Designing a Minibinder Against a YjcQ Family Protein

The target is a YjcQ family protein from Bacillota, or possibly a single domain of it. The binding site is a largely hydrophobic patch of strands and loops, with charged residues alongside. The binder is a 69-residue minibinder with two main helices.

Target sequence: MAKNDYYTVVYYVLSYLYECLKAGQKPKREILDLSTYPEKISDEYLIYIYKNLTNDKYLDGITFVSLPRLGIDKNLEYFKNYEDAVITPKGIEFLQENSLMRKAYDIVKDFKPW

Starting binder sequence: NEGDMTPEEKLARIEELLEDNELYLEYIEMKLGKGPDGITPEEIIENLRTIRENFEVIRELMRRYLASQ

The predicted pose of the binder on its target:
Amino acid sequence: MAKNDYYTVVYYVLSYLYECLKAGQKPKREILDLSTYPEKISDEYLIYIYKNLTNDKYLDGITFVSLPRLGIDKNLEYFKNYEDAVITPKGIEFLQENSLMRKAYDIVKDFKPW
Amino acid sequence: NEGDMTPEEKLARIEELLEDNELYLEYIEMKLGKGPDGITPEEIIENLRTIRENFEVIRELMRRYLASQ
Repeated sequence: MAKNDYYTVVYYVLSYLYECLKAGQKPKREILDLSTYPEKISDEYLIYIYKNLTNDKYLDGITFVSLPRLGIDKNLEYFKNYEDAVITPKGIEFLQENSLMRKAYDIVKDFKPW
Repeated sequence: NEGDMTPEEKLARIEELLEDNELYLEYIEMKLGKGPDGITPEEIIENLRTIRENFEVIRELMRRYLASQ
């Protein structure tokens, strides 16, 4: 699996949130918005990933913003309040029981900044 | 008939547009916080234009609200 594969990024996000939850610490925005990720992740892909994680109820607390733009059909979209993100029990189950998460672990362990 | 807003609807729309403008500004700040490559000058200008257009709508709604009092 590549570093920018969907399940590699999902593992990076969920495993970090799980460590934050266990430590009783707020997550860092720069880790969750993928600013520190070793490969560039497009804004469109970042939004896609977080929409899925939210819709699948693997995490809560993050806020989705959608704003109209002058003369442009597509809305301006972004997530905010990354520091309020928290993994759910469903996200913990997915992280621990999905076989792709073990492959993702082998990739992420070498570059995770936490 | 044609979508004349009540005074209450005008005030609610004004507040909505003000809130949107704060979110456009927050977006710019967030993207700049990712580093110098986080947002292009062109995208900043597009957002600033939208903010200005919303202020024009706000001013017009305020004029209509005051005229109705």

The target's strands supply Val65, Leu67, Leu76, Tyr78, Phe79 and Lys80, its loops supply Ser35, Pro68, Arg69 and Leu70, and its helices add Asp33 and Asp43. The binder's first helix lays Asp20, Leu23, Tyr24, Tyr27 and Met30 across the strands, while Glu26 pairs with target Lys80, Lys31 pairs with target Asp43, and Lys34 rests against target Asp33. From the second helix, Glu53 reaches target Leu70.

All structures and effects described here come from computer predictions of the interface, not from experiment. Each mutant is made from, and compared with, the best design so far, called the current lead, which at first is the starting binder.

The first mutant combines D20M, Y24I, E26P and M30F, and it comes out far behind in the prediction. In the lead, these positions contact target Leu67, Pro68, Leu76, Tyr78 and Lys80, but the mutant cannot be placed reliably on the target. Proline within a helix is a plausible culprit, since it lacks a backbone hydrogen-bond donor, although the four effects cannot be separated.

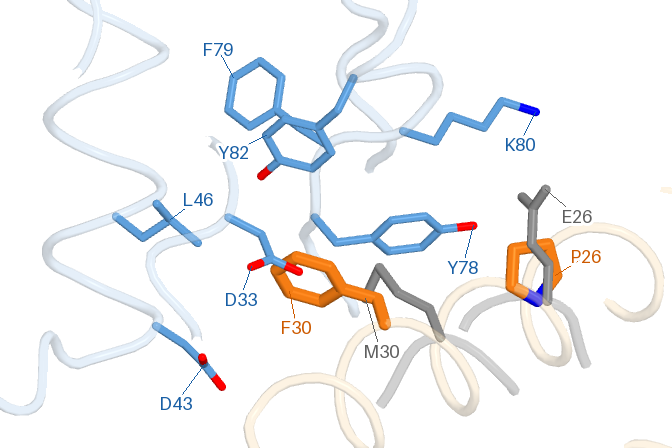
Binder replacements M30F and E26P near target Tyr78, Phe79 and Lys80, with old side chains in gray, new ones in orange and target residues in blue. The close-ups each come from a single predicted structure, whose polar contacts are dashed; some don't hold up in repeat predictions, and the text doesn't count them.

N47T leaves predicted affinity about where it was. Asn47, on the second helix, only grazes target Leu76, and threonine does the same. Exchanging small polar residues at the margin seems to matter little, and the lead keeps its asparagine.

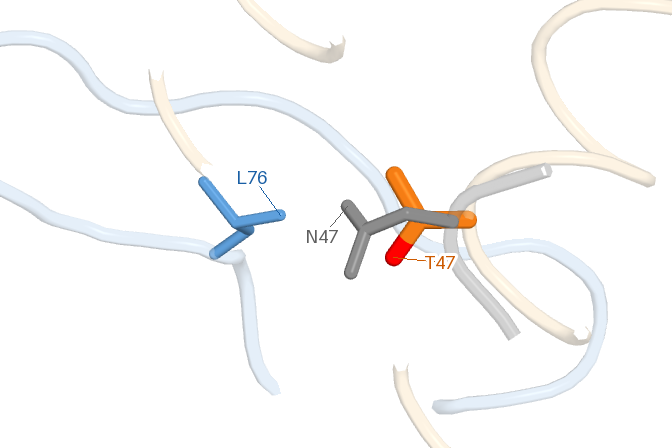
Binder replacement N47T beside target Leu76.

A mutant with Y27L, M30K, E43D and E53Y is strongly disfavored by the calculation. No dependable binding arrangement emerges. In the lead, Tyr27 lies against target Leu76 and Tyr78, and Met30 also covers Tyr78. Removing a ring and adding a charge here could spoil the packing, but the changes to binder Glu43, near target Leu76, and Glu53, on target Leu70, may contribute too.

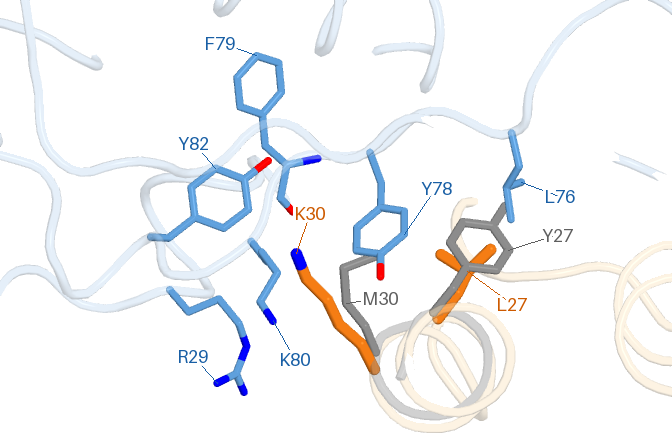
Binder replacements M30K and Y27L, overlaid on the lead's pose, near target Leu76, Tyr78 and Lys80.

With E26D, the mutant scores about level with the current lead. The shorter aspartate keeps the hydrogen bond to target Tyr78 but gives up both the salt bridge and the packing with target Lys80. That ion pair therefore appears to add little, perhaps because water competes for the charges. Glu26 is retained.

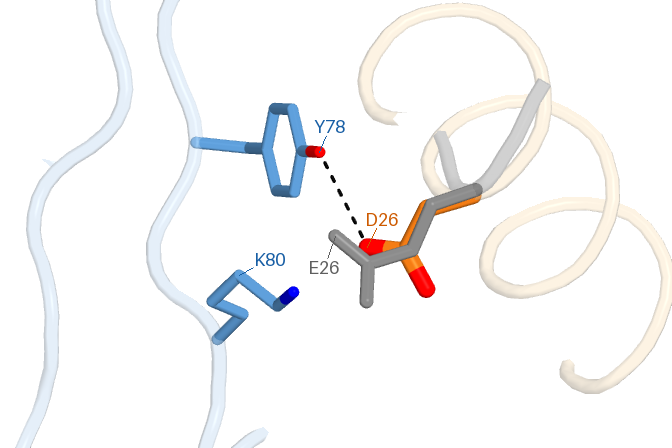
Binder replacement E26D with target Tyr78 and Lys80.

When T50F is introduced, the modelled interface deteriorates. Thr50, on the second helix, brushes target Pro68 and Leu70, whereas phenylalanine settles against target Arg69 and Ile72. The new contacts do not explain the decline, though a bulky ring may be awkward to fit beside this loop.

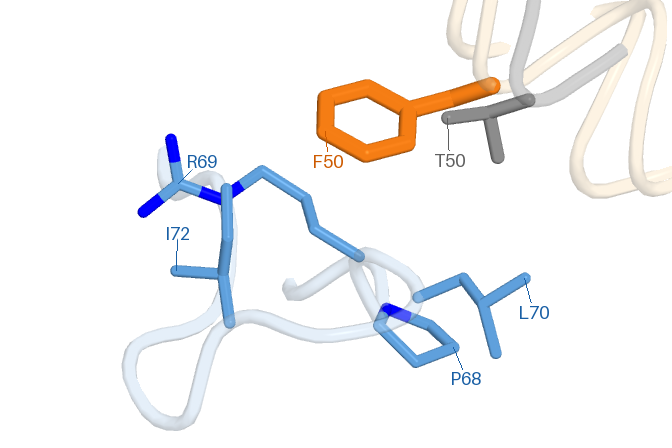
Binder replacement T50F among target Pro68, Arg69, Leu70 and Ile72.

Together, D20E, Y27T, E43M and R49N give a much lower predicted affinity. The calculation finds no convincing complex. Binder Arg49 has no regular partner, Glu43 only skims target Leu76, and Asp20 stays acidic. Suspicion thus falls on Y27T, which swaps the ring covering target Leu76 and Tyr78 for a small side chain that favors helices less, but the replacement is not tested alone.

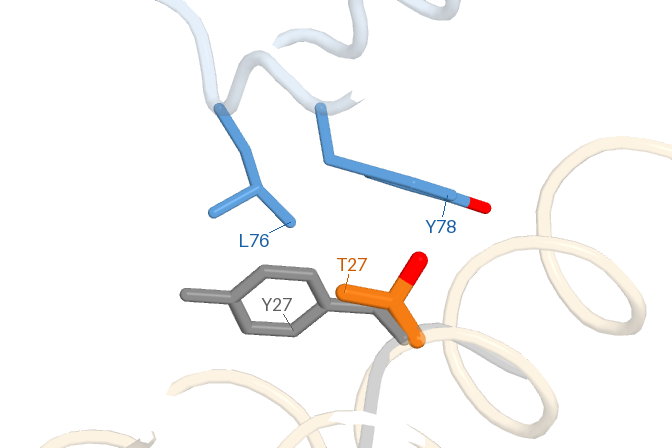
Binder replacement Y27T, overlaid on the lead's pose, with target Leu76 and Tyr78.

The single replacement K31Y scores far below the current lead. Lys31 forms a salt bridge with target Asp43, which a neutral tyrosine cannot do, and the ring makes only glancing contact with target Tyr78. Binder Lys34 also leaves target Asp33. A new salt bridge between binder Asp37 and target Lys40 does not make up the difference, suggesting that the positive charge at position 31 is valuable.

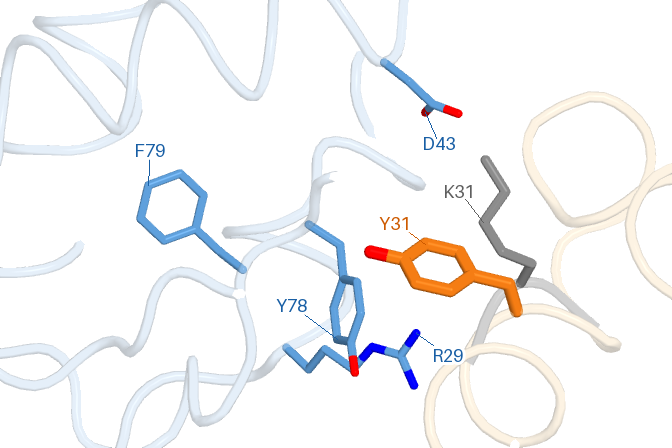
Binder replacement K31Y with target Arg29, Asp43, Tyr78 and Phe79.

Combining Y24R, E26D, K34L and E43N makes the modelled interface deteriorate sharply, and the binder's position becomes uncertain. E26D is harmless by itself, so the cause probably lies among the others or in the combination. Y24R puts a charge where a ring lay against target Leu67 and Leu76, close to the positive target Arg69. K34L and E43N alter the contacts with target Asp33 and Leu76 as well.

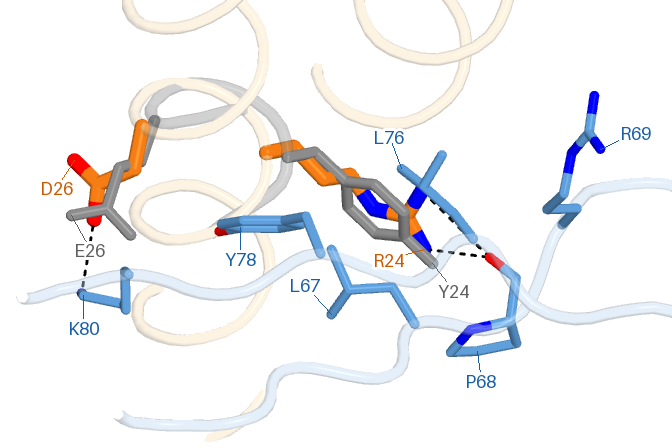
Binder replacements Y24R and E26D near target Leu67, Arg69, Leu76, Tyr78 and Lys80.

Y24F comes out ahead in the prediction and becomes the current lead. Tyr24 packs against target Leu67 and Leu76 and hydrogen-bonds to the backbone of target Pro68. Phenylalanine loses that bond but keeps both leucines and adds packing against target Arg69. Elsewhere, binder Glu26 loses its hydrogen bond to target Tyr78. A reasonable inference is that the ring seats better without its hydroxyl, a group that is costly to strip of water even when it finds a partner.

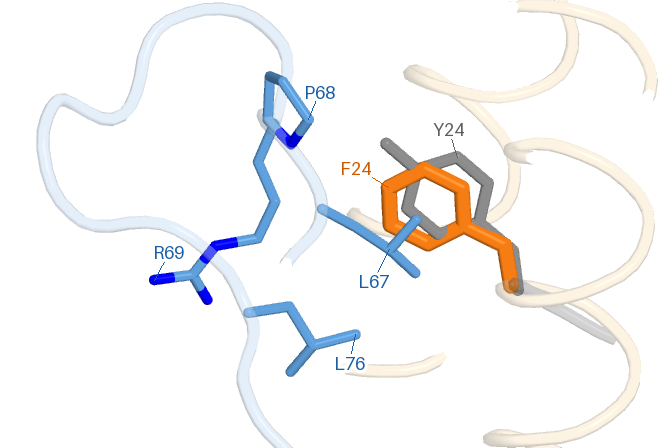
Binder replacement Y24F among target Leu67, Pro68, Arg69 and Leu76.

The calculation heavily disfavors the set F24E, Y27A, M30I and T50N. It yields no trustworthy placement of the binder. Both rings over target Leu76 are gone, one exchanged for a charge and the other for a methyl group, which probably removes much of the hydrophobic contact. Also replaced are Met30, on target Tyr78, and Thr50, which in this lead lies against target Arg69 and hydrogen-bonds to the backbone of target Leu70.

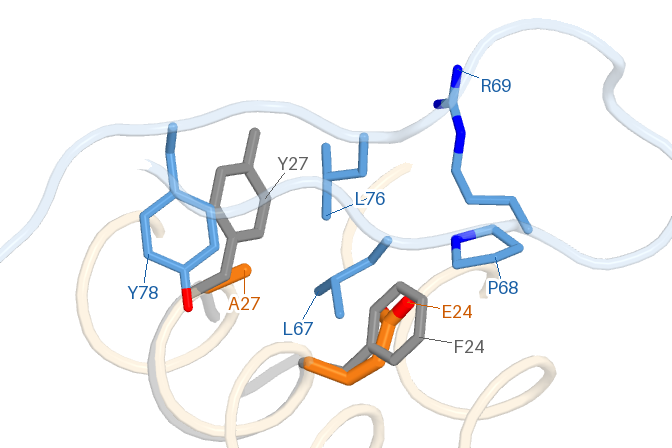
Binder replacements F24E and Y27A, overlaid on the lead's pose, near target Leu67, Arg69, Leu76 and Tyr78.

L66A makes no appreciable difference to predicted affinity. The position lies near the end of the second helix, where neither leucine nor alanine keeps contact with the target. The lead is unchanged.

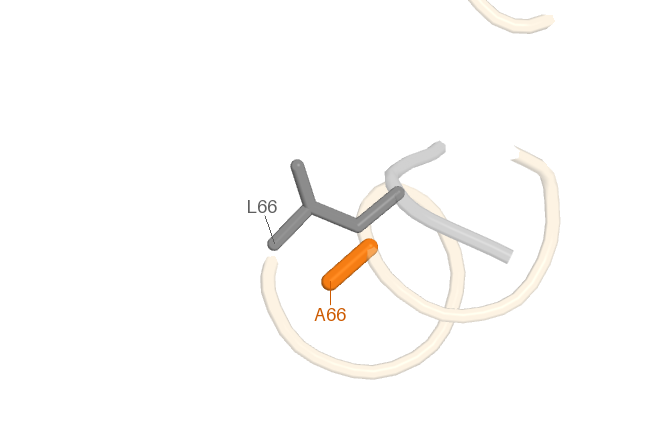
Binder replacement L66A, with no target residue near enough to be drawn.

The mutant carrying L23I, F24A, E26L and N47D falls well behind in the prediction, with no well-defined complex. In the lead, Leu23 packs against target Val65 and Leu67, and its backbone hydrogen-bonds to target Tyr78. Changing its shape while removing the neighboring Phe24 ring could undo the packing around Leu67. The lost ion pair with target Lys80 and the new charge at binder position 47 cannot be judged separately.

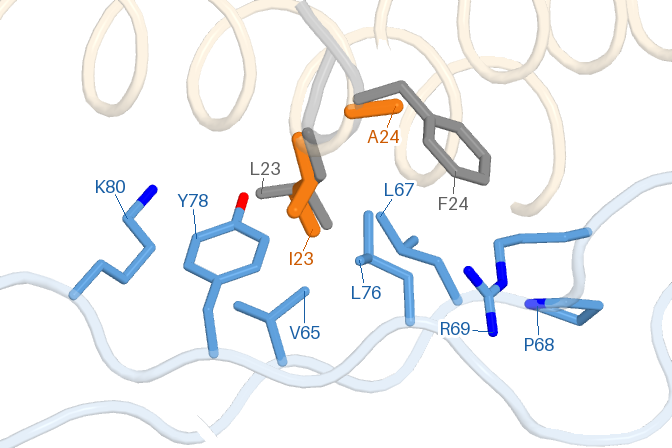
Binder replacements L23I and F24A, overlaid on the lead's pose, near target Val65, Leu67, Leu76 and Tyr78.

For D20N, the modelled interface is essentially as good as before. Aspartate and asparagine are similar in shape, and both rest against target Leu67, so the negative charge seems unimportant to this contact. Asp20 stays in the lead.

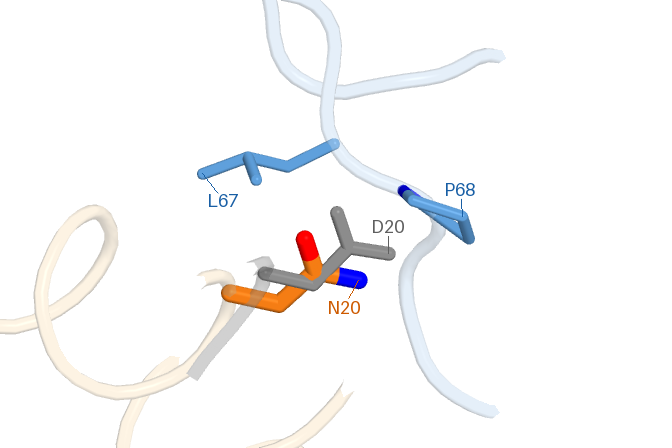
Binder replacement D20N beside target Leu67 and Pro68.

D37G is neither favored nor disfavored by the calculation. The residue sits in the loop between the binder's helices and has no lasting contact with the target before or after the change. The replacement is not carried forward.

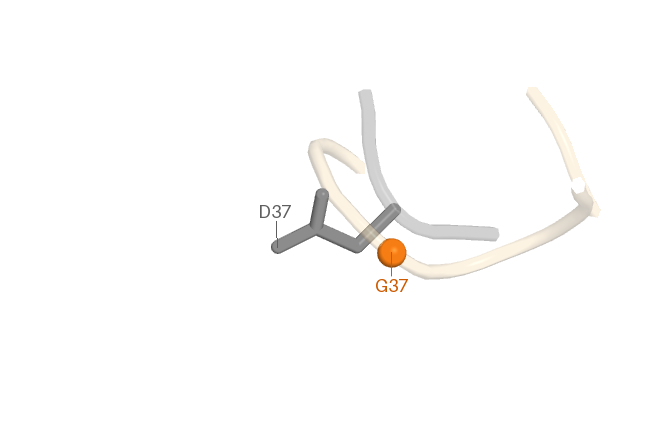
Binder replacement D37G, with no target residue in range.

K31I lowers the predicted affinity. Isoleucine cannot pair with target Asp43 and finds no other steady partner, and binder Thr50 loses its hydrogen bond to the backbone of target Leu70. Two different neutral side chains have now done worse than lysine here, which strengthens the inference that this salt bridge matters.

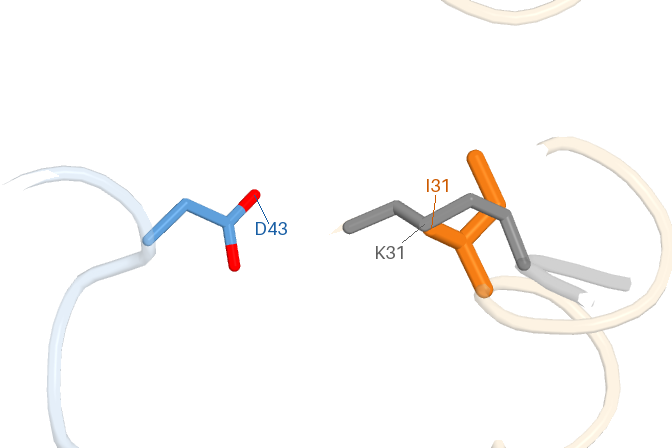
Binder replacement K31I with target Asp43.

A mutant with E2Y, K34M, T50S and E53L scores above the current lead and takes its place, carrying all four replacements forward. Met34 keeps the lysine's contact with target Asp33 and extends it to Ser35. Leu53 packs against target Leu70 as the glutamate did, but offers a hydrophobic partner in place of a charged one. Ser50 only grazes target Arg69 and lacks the threonine's hydrogen bond to Leu70, while position 2 remains away from the target. Binder Glu43 also ends up near target Asp43, a potentially repulsive pairing. Better nonpolar packing at positions 34 and 53 may account for the gain, but no single replacement can be credited.

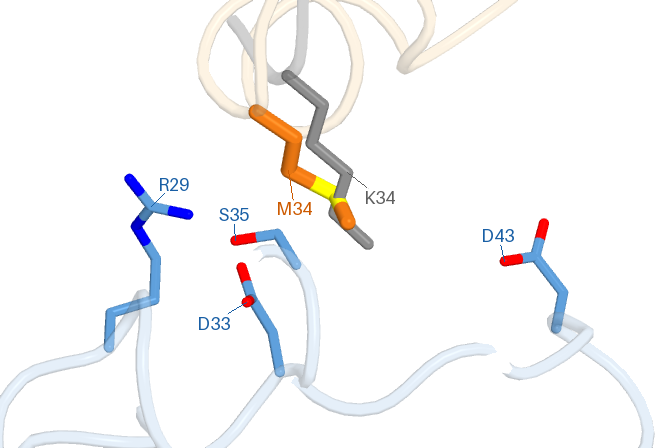
Binder replacement K34M near target Arg29, Asp33, Ser35 and Asp43.

G38A comes out roughly even in the prediction. Neither residue at this loop position engages the target. Binder Glu46 gains a salt bridge with target Arg69 and packs against target Ile72, yet these additions bring no clear benefit, and Gly38 is kept.

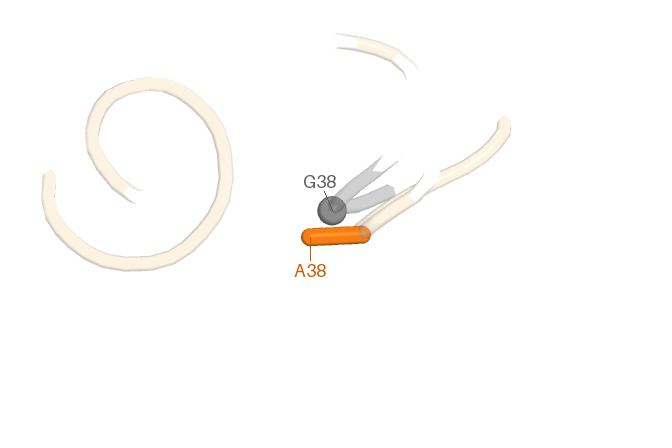
Binder replacement G38A, with no target residue close enough to appear.

With the reversion F24Y, predicted affinity is much lower. The hydroxyl again bonds to the backbone of target Pro68, and the ring loses target Arg69, while binder Leu53 comes away from target Leu70. Several other things look helpful: binder Ser50 bonds to the Leu70 backbone, Leu23 and Glu26 regain packing against target Val65 and Lys80, and the close approach of like charges disappears. Even so, phenylalanine is preferred in both backgrounds, which suggests that the seating of this ring counts for more than added hydrogen bonds.

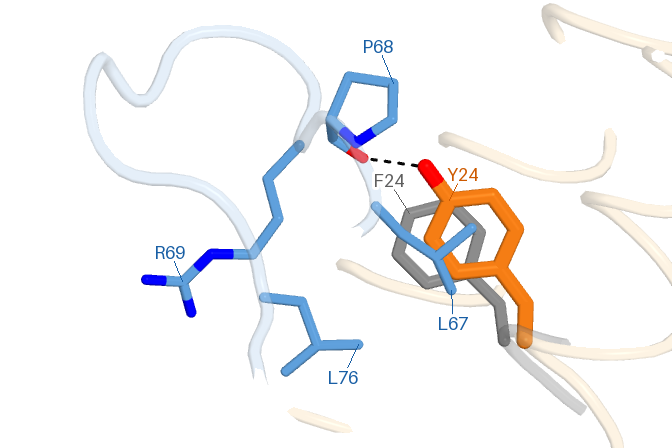
Binder replacement F24Y among target Leu67, Pro68, Arg69 and Leu76.

The combination of L23F, E26A, K31I and N47R scores far below the current lead. Its binding arrangement cannot be predicted with confidence. K31I, already unfavorable alone, removes the salt bridge to target Asp43, and E26A removes the one to target Lys80. Larger side chains at position 23, against target Leu67, and position 47, near target Leu76, may add crowding.

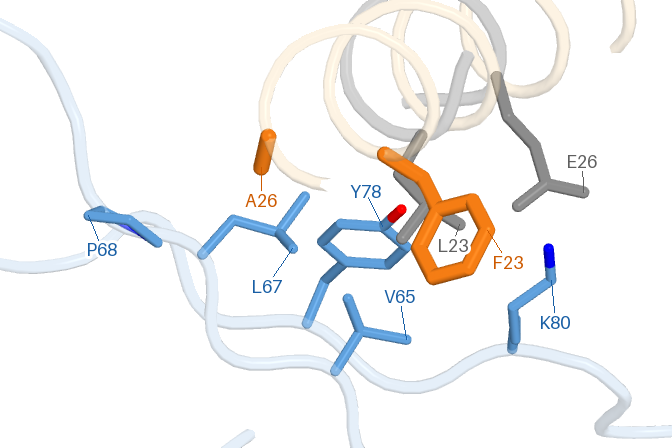
Binder replacements L23F and E26A near target Val65, Leu67, Tyr78 and Lys80.

The best design overall is the starting binder with E2Y, Y24F, K34M, T50S and E53L. It comes out far ahead of the start in the prediction, and its interface is modelled with confidence.

Final binder sequence: NYGDMTPEEKLARIEELLEDNELFLEYIEMKLGMGPDGITPEEIIENLRSIRLNFEVIRELMRRYLASQ

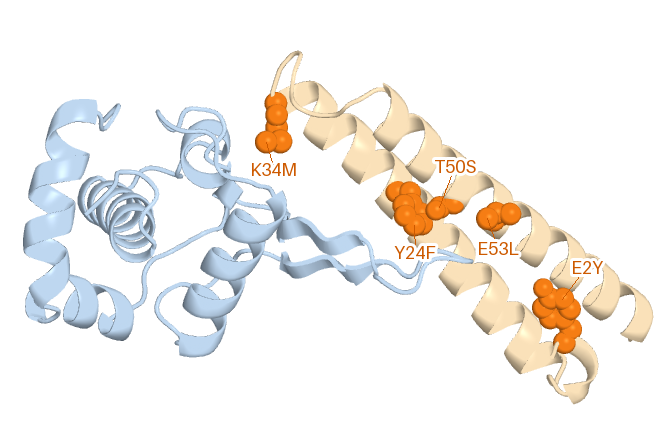
The whole final complex, with the target in pale blue, the binder in pale orange and the side chains that differ from the start as orange spheres.

For this target, the predictions favor a helix that presents a hydrophobic face to Leu67, Leu76 and Tyr78, with a positive charge reaching Asp43. The firmest evidence is for phenylalanine rather than tyrosine at binder position 24 and for lysine at 31. Binder Leu23, Tyr27 and Met30 complete the face and are sensible to keep, although they are only ever changed alongside other residues. Methionine at 34, against target Asp33 and Ser35, and leucine at 53, against target Leu70, are supported as part of a group that includes serine at 50.

The calculation tolerates similar polar side chains at binder positions 20, 26 and 47, and is indifferent to the replacements tried at 37, 38 and 66. It disfavors a hydroxyl on the ring at 24, a neutral residue at 31, a bulky ring at 50, and simultaneous changes that shrink or add charge to the hydrophobic face.